# Side-chain preferences at an antibody interface with a DUF2508 protein

The target is a DUF2508 family protein from Amedibacillus dolichus, possibly a single domain of it, and the binder is an antibody Fv.

Target sequence: MLTLSAETKALLQSYEADLRTLDQQLSKVEQLIAQGMEKEELSYMKLHIRYMKEHIQNQRRCCLSML

Starting Fv: VH: QVQLVQSGAEVKKPGSSVKVSCKASGGTFSDSAISWVRQAPGQGLEWMGGIDLKKGTINYAQKFQGRVTITADESTSTAYMELSSLRSEDTAVYYCARGGPYRFSGALAYWGRGTLVTVSS VL: DIQMTQSPSTLSASVGDRVTITCRASEGIRFSLAWYQQKPGKAPKLLIYKAFLQQSGVPSRFSGSRSGTEFTLTISSLQPDDFATYYCQQDKSTPFTFGGGTKVEIK

The site is almost entirely helical and comprises charged, polar and hydrophobic target residues between Tyr15 and Gln59, with Glu38 lying in a loop. Binder residues carry the prefix H: for the heavy chain or L: for the light chain, while target residues have none. Numbering is sequential along each chain and follows no antibody scheme.

All structures and binding effects described here are computed, and none is measured. Each variant is built from, and compared with, the best design up to that point, called the parent.

## The light-chain loops CDR-L1 and CDR-L2

Here L:L53F, in CDR-L2, is predicted to keep binding about steady. The mutation exchanges leucine for a larger aromatic side chain, but neither Fv can be placed reliably on the target, so there are no contacts to compare. The starting design remains the parent.

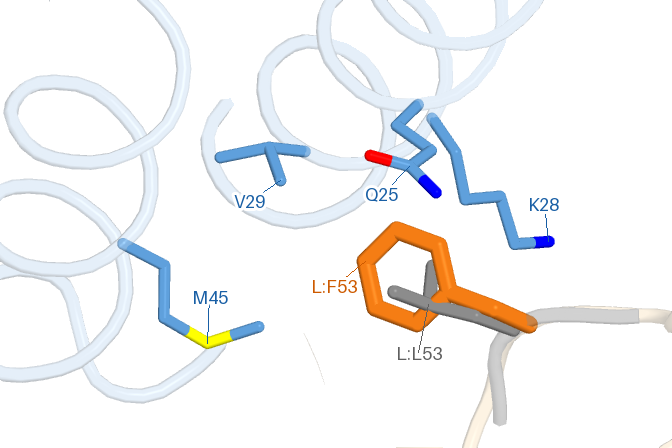
L:L53F with the old binder laid onto the new pose, showing the old side chain in gray, the new in orange, and target Gln25, Lys28, Val29 and Met45 in blue. These views use one predicted model apiece and draw its polar contacts as dashes; a bond that most other predictions lack is treated as absent in the text.

The L:L53Q variant, built from the same parent, is the weaker predicted binder. Glutamine puts a polar amide in place of a hydrophobic group. With the binding arrangement still uncertain, contacts cannot explain the decline, and the mutation is dropped.

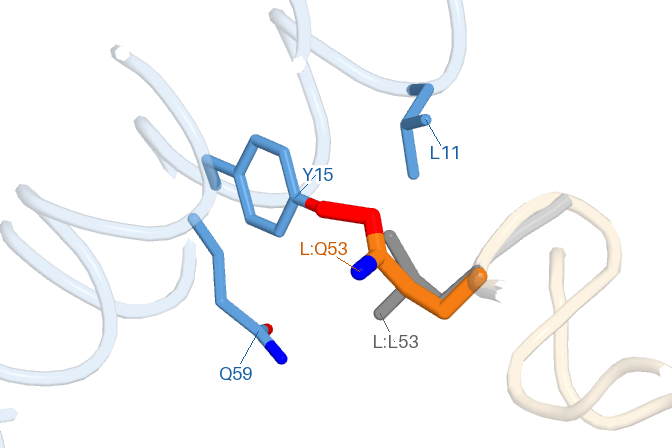
L:L53Q with target Leu11, Tyr15 and Gln59, the old binder laid onto the new pose.

L:F31Y, in CDR-L1, is expected to improve binding. Where the parent has no dependable placement, the variant settles with L:Tyr31 against Glu38, Glu41, Leu42 and Met45, hydrogen bonding to Glu38. Tyrosine plausibly suits this mixed patch because its ring covers hydrophobic surface while its hydroxyl is compatible with the acidic border. This variant becomes the parent.

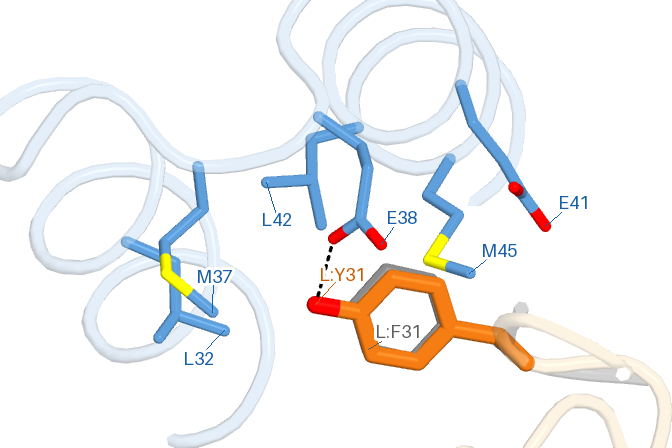
L:F31Y among target Glu38, Glu41, Leu42 and Met45.

Per the model, L:F52V in CDR-L2 probably does not alter affinity. L:Phe52 rests on Lys28, Val29 and Met45 and forms a backbone hydrogen bond to Gln25, whereas valine meets Lys28 and Leu32. Elsewhere, L:Tyr49 leaves His48 to hydrogen bond with Gln25, the L:Gln54 backbone also bonds to Gln25, L:Leu53 reaches Met45, and L:Tyr31 loses its bond to Glu38. Gains and losses appear to cancel, and the parent stands.

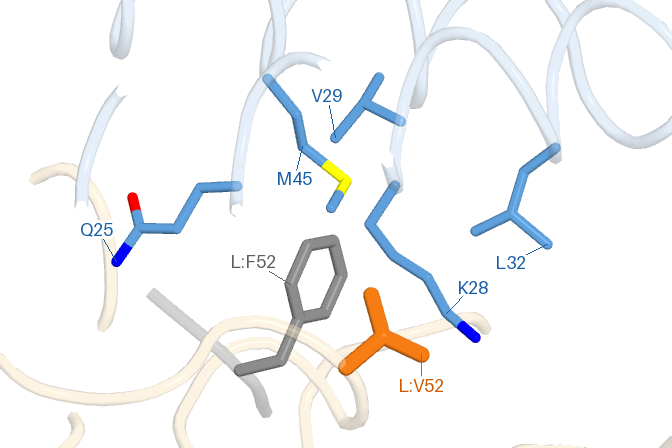
L:F52V beside target Lys28, Val29, Leu32 and Met45.

Here L:Y49F + L:K50Y lowers predicted binding. In the parent, the framework residue L:Tyr49 lies against His48 and hydrogen bonds to it, while L:Lys50 of CDR-L2 forms a salt bridge with Glu41 and contacts Met45. The variant lacks both that hydroxyl and that charge, and no longer docks convincingly. Either mutation could be responsible, and neither is kept.

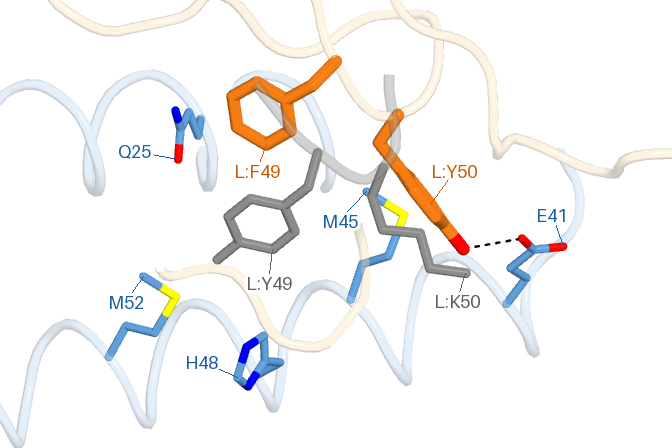
L:Y49F + L:K50Y with target Glu41, Met45 and His48.

The L:R30K + L:S56R variant is a stronger predicted binder than its parent. In CDR-L1, L:Arg30 lies against Glu41, whereas lysine only grazes Glu38. In CDR-L2, the hydrogen bond from L:Ser56 to Asp18 becomes a salt bridge, and the longer arginine also contacts Ile56 and hydrogen bonds to Gln59. This added reach is a plausible contributor, although the mutations are not tested separately. Both pass into the new parent.

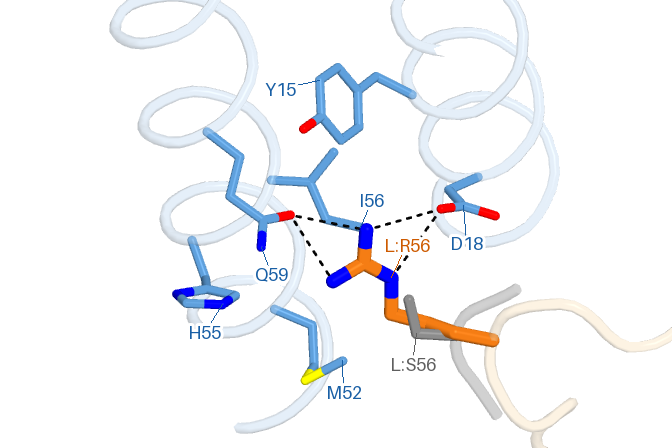
L:S56R with target Asp18, Met52, Ile56 and Gln59.

## CDR-H3 and the light chain along the helical face

H:F104V + L:R56N is expected to leave binding much as it is. In CDR-H3, valine preserves the contacts of H:Phe104 with Tyr44, Met45 and His48. Asparagine gives up the salt bridge and hydrogen bond of L:Arg56 and merely brushes Asp18, Met52 and Ile56. New contacts of H:Tyr102 with His48, L:Lys30 with Glu41 and L:Tyr31 with Leu32 may compensate. The parent is retained.

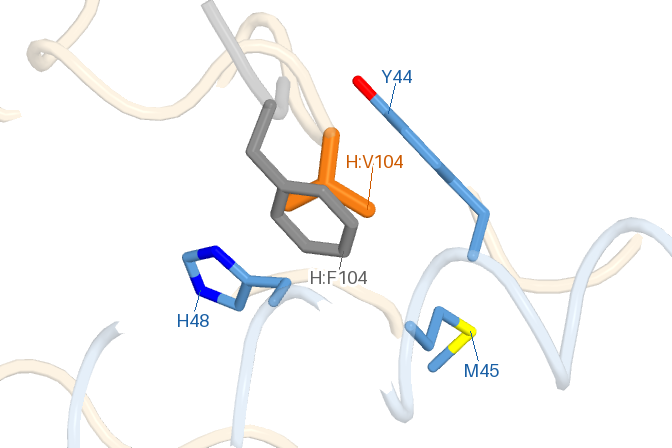
H:F104V against target Tyr44, Met45 and His48.

Per the model, L:L53F probably lowers affinity in the present parent. Leucine contacts Gln25, and phenylalanine extends further to Met45, His48 and Ile49, yet H:Tyr102 loses contact with Tyr51. The bulkier ring may shift how the Fv sits. The mutation, neutral in the poorly placed starting design, is rejected here despite its richer local packing.

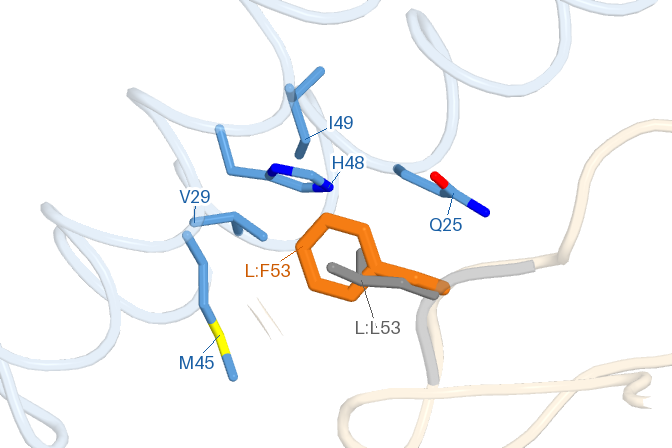
L:L53F with target Gln25, Met45, His48 and Ile49.

Here L:K30R + L:Q54G lowers computed binding. The restored arginine forms a salt bridge with Glu41, while in CDR-L2 the packing of L:Gln54 against Thr21 gives way to a glycine backbone hydrogen bond to Gln25. L:Tyr49 also engages Gln25 and L:Tyr31 reaches Met37, but L:Phe52 loses Val29. These contacts do not readily explain the decline, though glycine may loosen the loop. Neither mutation is kept.

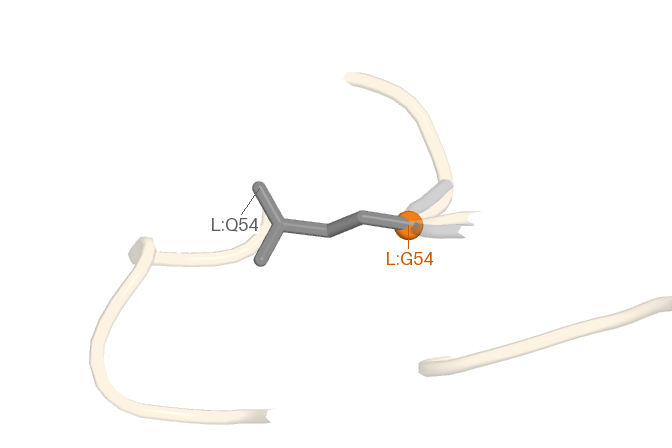
L:Q54G with the old binder laid onto the new pose and no target residue near enough to draw.

The H:Y102H + L:Y31K variant is predicted to bind far more weakly than the parent. There, H:Tyr102 of CDR-H3 lies on Tyr51 and Met52, and L:Tyr31 covers the patch around Leu42, but the variant has no reliable placement. Lysine might seem suited to Glu38 and Glu41, yet it probably replaces a ring's packing poorly. The histidine may share responsibility, and both are discarded.

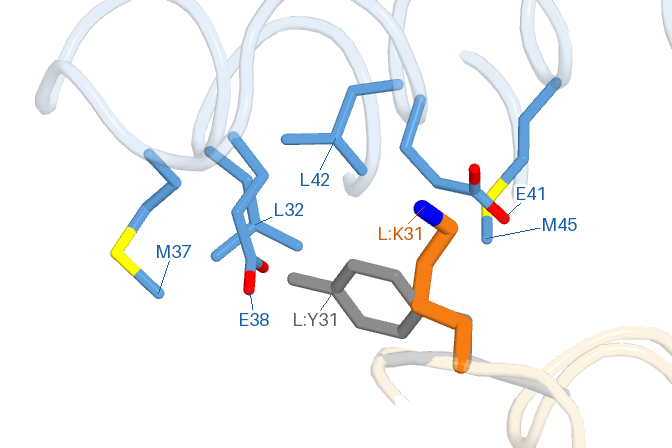
L:Y31K laid onto the earlier design's pose, with target Glu38, Glu41, Leu42 and Met45.

H:F104M + L:R56Q is expected to leave binding essentially unchanged. Methionine, like phenylalanine, contacts Tyr44, Met45 and His48. Glutamine keeps the Ile56 contact and the Gln59 hydrogen bond but loses the salt bridge to Asp18. That loss may be offset as the L:Gly57 backbone bonds to Asp18, H:Tyr102 meets His48 and L:Lys30 meets Glu41. The parent stays.

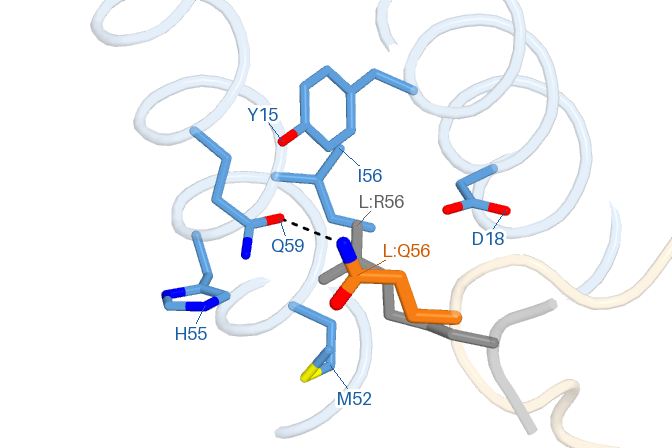
L:R56Q near target Asp18, Ile56 and Gln59.

Per the model, H:Y102L probably does not alter affinity. Leucine keeps the contact with Tyr51 and gives up that with Met52, suggesting that an aliphatic side chain can serve here about as well as a ring. The mutation is not carried forward.

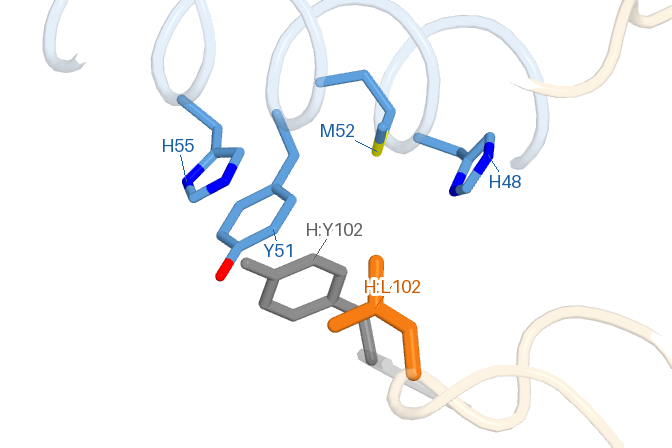
H:Y102L with target His48, Tyr51, Met52 and His55.

Here H:Y102V + L:L53F sharply lowers predicted binding. Valine retains Tyr51 but not Met52, while L:Phe53 spreads beyond Gln25 to Val29, Met45 and Ile49. L:L53F alone is already unfavorable in this parent. Valine seems to add to the penalty in this pairing, although the contacts do not show why. The variant is set aside.

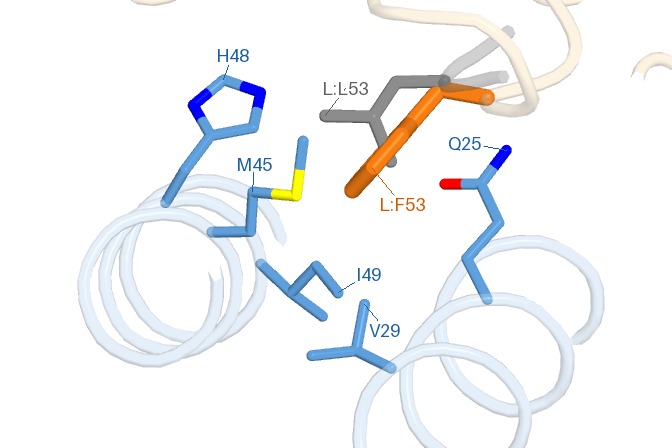
L:L53F among target Gln25, Val29, Met45 and Ile49.

Built from the same parent, H:Y102W + L:R56W is by far the weaker predicted binder. H:Trp102 leaves Tyr51 and lies against His48, Met52 and His55. L:Trp56 contacts Asp18 and Ile56 without arginine's salt bridge or its bond to Gln59. Although L:Lys30 gains Glu41 and L:Leu53 gains Met45, the variant is rejected. Since other variants lose the salt bridge at little cost, the bulk of one or both indoles is a likelier cause.

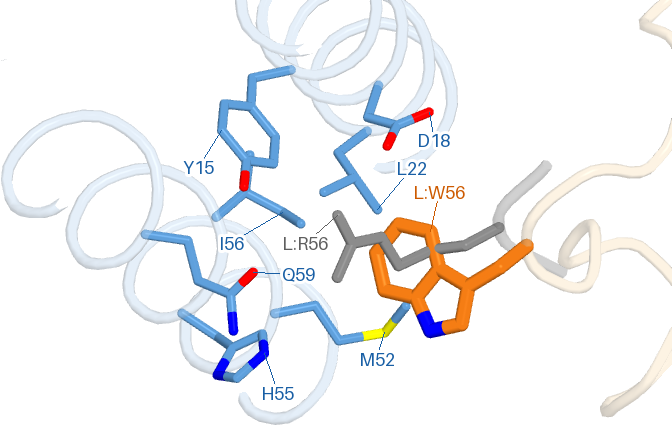
L:R56W with target Asp18, Met52, Ile56 and Gln59.

H:Y102F + L:F52L is expected to leave binding about where it is. H:Phe102 keeps Met52 but loses Tyr51, and L:Leu52 keeps Met45 but loses Lys28, Val29 and Leu32. L:Tyr31 also parts from Glu41. The thinner packing carries no evident penalty, which suggests some tolerance at both positions. The parent is unchanged.

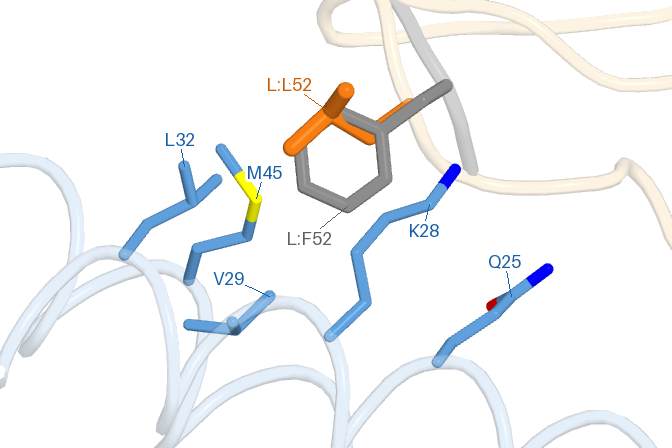
L:F52L beside target Lys28, Val29, Leu32 and Met45.

Per the model, H:Y102V + H:F104I probably boosts affinity. H:Val102 keeps Tyr51 and exchanges Met52 for His48, while H:Ile104 holds Met45 and His48 but releases Tyr44. In the light chain, L:Lys30 gains Glu41, and L:Tyr31 gains Leu32 and a backbone hydrogen bond to Glu41. The compact, beta-branched pair may let both chains seat more favorably, but neither mutation can be credited alone. This variant becomes the parent.

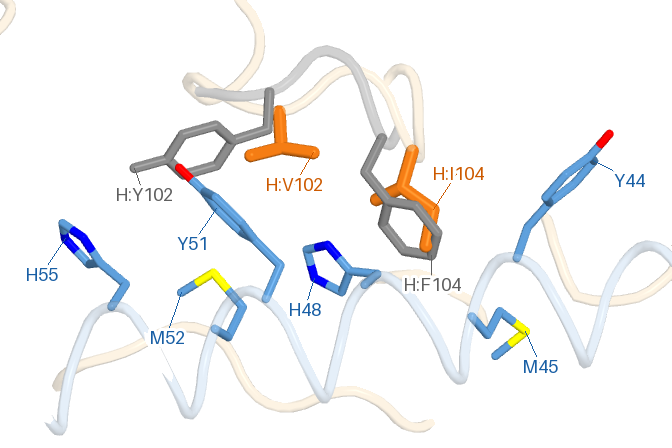
H:Y102V + H:F104I with target Tyr44, Met45, His48, Tyr51 and Met52.

## The acidic patch and the periphery

Here L:K30D + L:Y31F greatly lowers predicted binding. L:Lys30 lies against Glu38 and Glu41, and aspartate brings a negative charge close to both. L:Phe31 retains the packing against Leu32, Glu41, Leu42 and Met45 and adds Glu38, but lacks the backbone bond to Glu41. Charge repulsion is a likely cause, though the earlier benefit of L:F31Y suggests that losing tyrosine also matters. Neither mutation is kept.

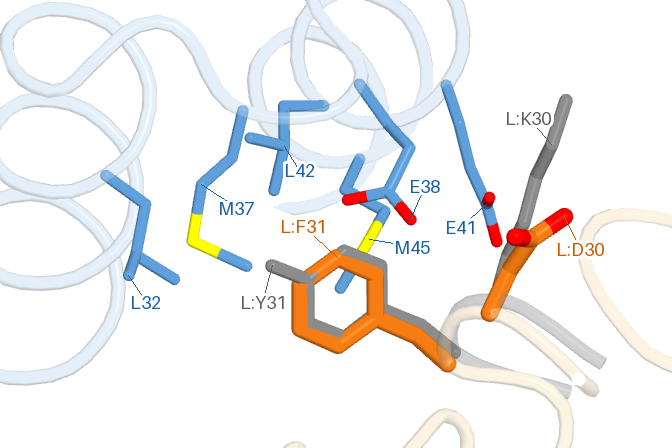
L:K30D + L:Y31F with target Glu38, Glu41, Leu42 and Met45.

The H:G56D + L:Q54L variant is predicted to bind neither more strongly nor more weakly than the parent. Position H:56, in CDR-H2, makes no persistent target contact as glycine or aspartate, and leucine at L:54 rests on Thr21 as glutamine does. The interface appears little affected, and the parent is retained.

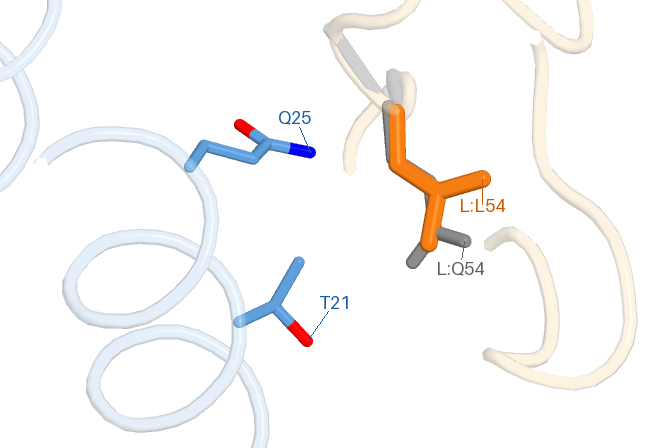
L:Q54L near target Thr21 and Gln25.

## The interface as a whole

The best design overall carries H:Y102V + H:F104I + L:R30K + L:F31Y + L:S56R. It is predicted to bind far better than the starting Fv, and its interface is modelled with moderate confidence.

Final Fv: VH: QVQLVQSGAEVKKPGSSVKVSCKASGGTFSDSAISWVRQAPGQGLEWMGGIDLKKGTINYAQKFQGRVTITADESTSTAYMELSSLRSEDTAVYYCARGGPVRISGALAYWGRGTLVTVSS VL: DIQMTQSPSTLSASVGDRVTITCRASEGIKYSLAWYQQKPGKAPKLLIYKAFLQQRGVPSRFSGSRSGTEFTLTISSLQPDDFATYYCQQDKSTPFTFGGGTKVEIK

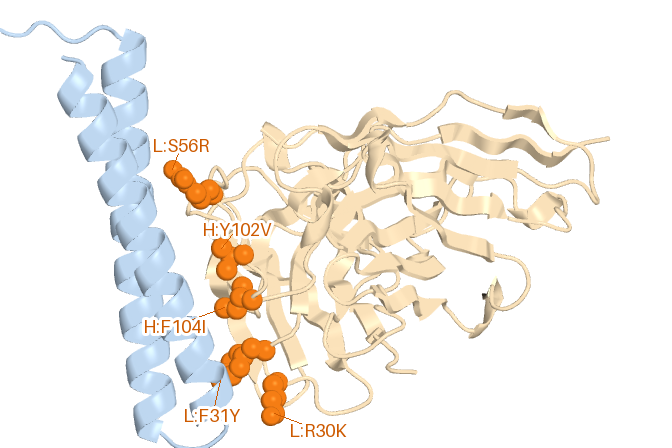
The final complex, with the target in pale blue, the binder in pale orange and side chains that differ from the start as orange spheres.

The predictions favor an interface carried mainly by the light chain, with packing around Met45 and positive charges facing the target's acids. Tyrosine at L:31 is the only isolated gain, and it spans Leu32, Glu41, Leu42 and Met45. Nearby, L:Lys30 contacts Glu38 and Glu41, L:Lys50 pairs with Glu41, and the framework residue L:Arg66 pairs with Glu38. L:Tyr49 hydrogen bonds to His48, and L:Arg56 links Asp18 and Gln59, although asparagine and glutamine are tolerated at L:56 in the combinations tried.

For packing, the predictions favor hydrophobic side chains of moderate size: valine at H:102 together with isoleucine at H:104 around His48, and leucine at L:53. Position L:52 accepts phenylalanine or a smaller hydrophobic residue. The predictions argue against phenylalanine at L:53 once the Fv is seated and, less firmly, against glutamine there. On the evidence of paired mutations, they also disfavor an acid at L:30, lysine at L:31, glycine at L:54, histidine or tryptophan at H:102, tryptophan at L:56, and the joint loss of the L:Tyr49 hydroxyl and the L:Lys50 charge.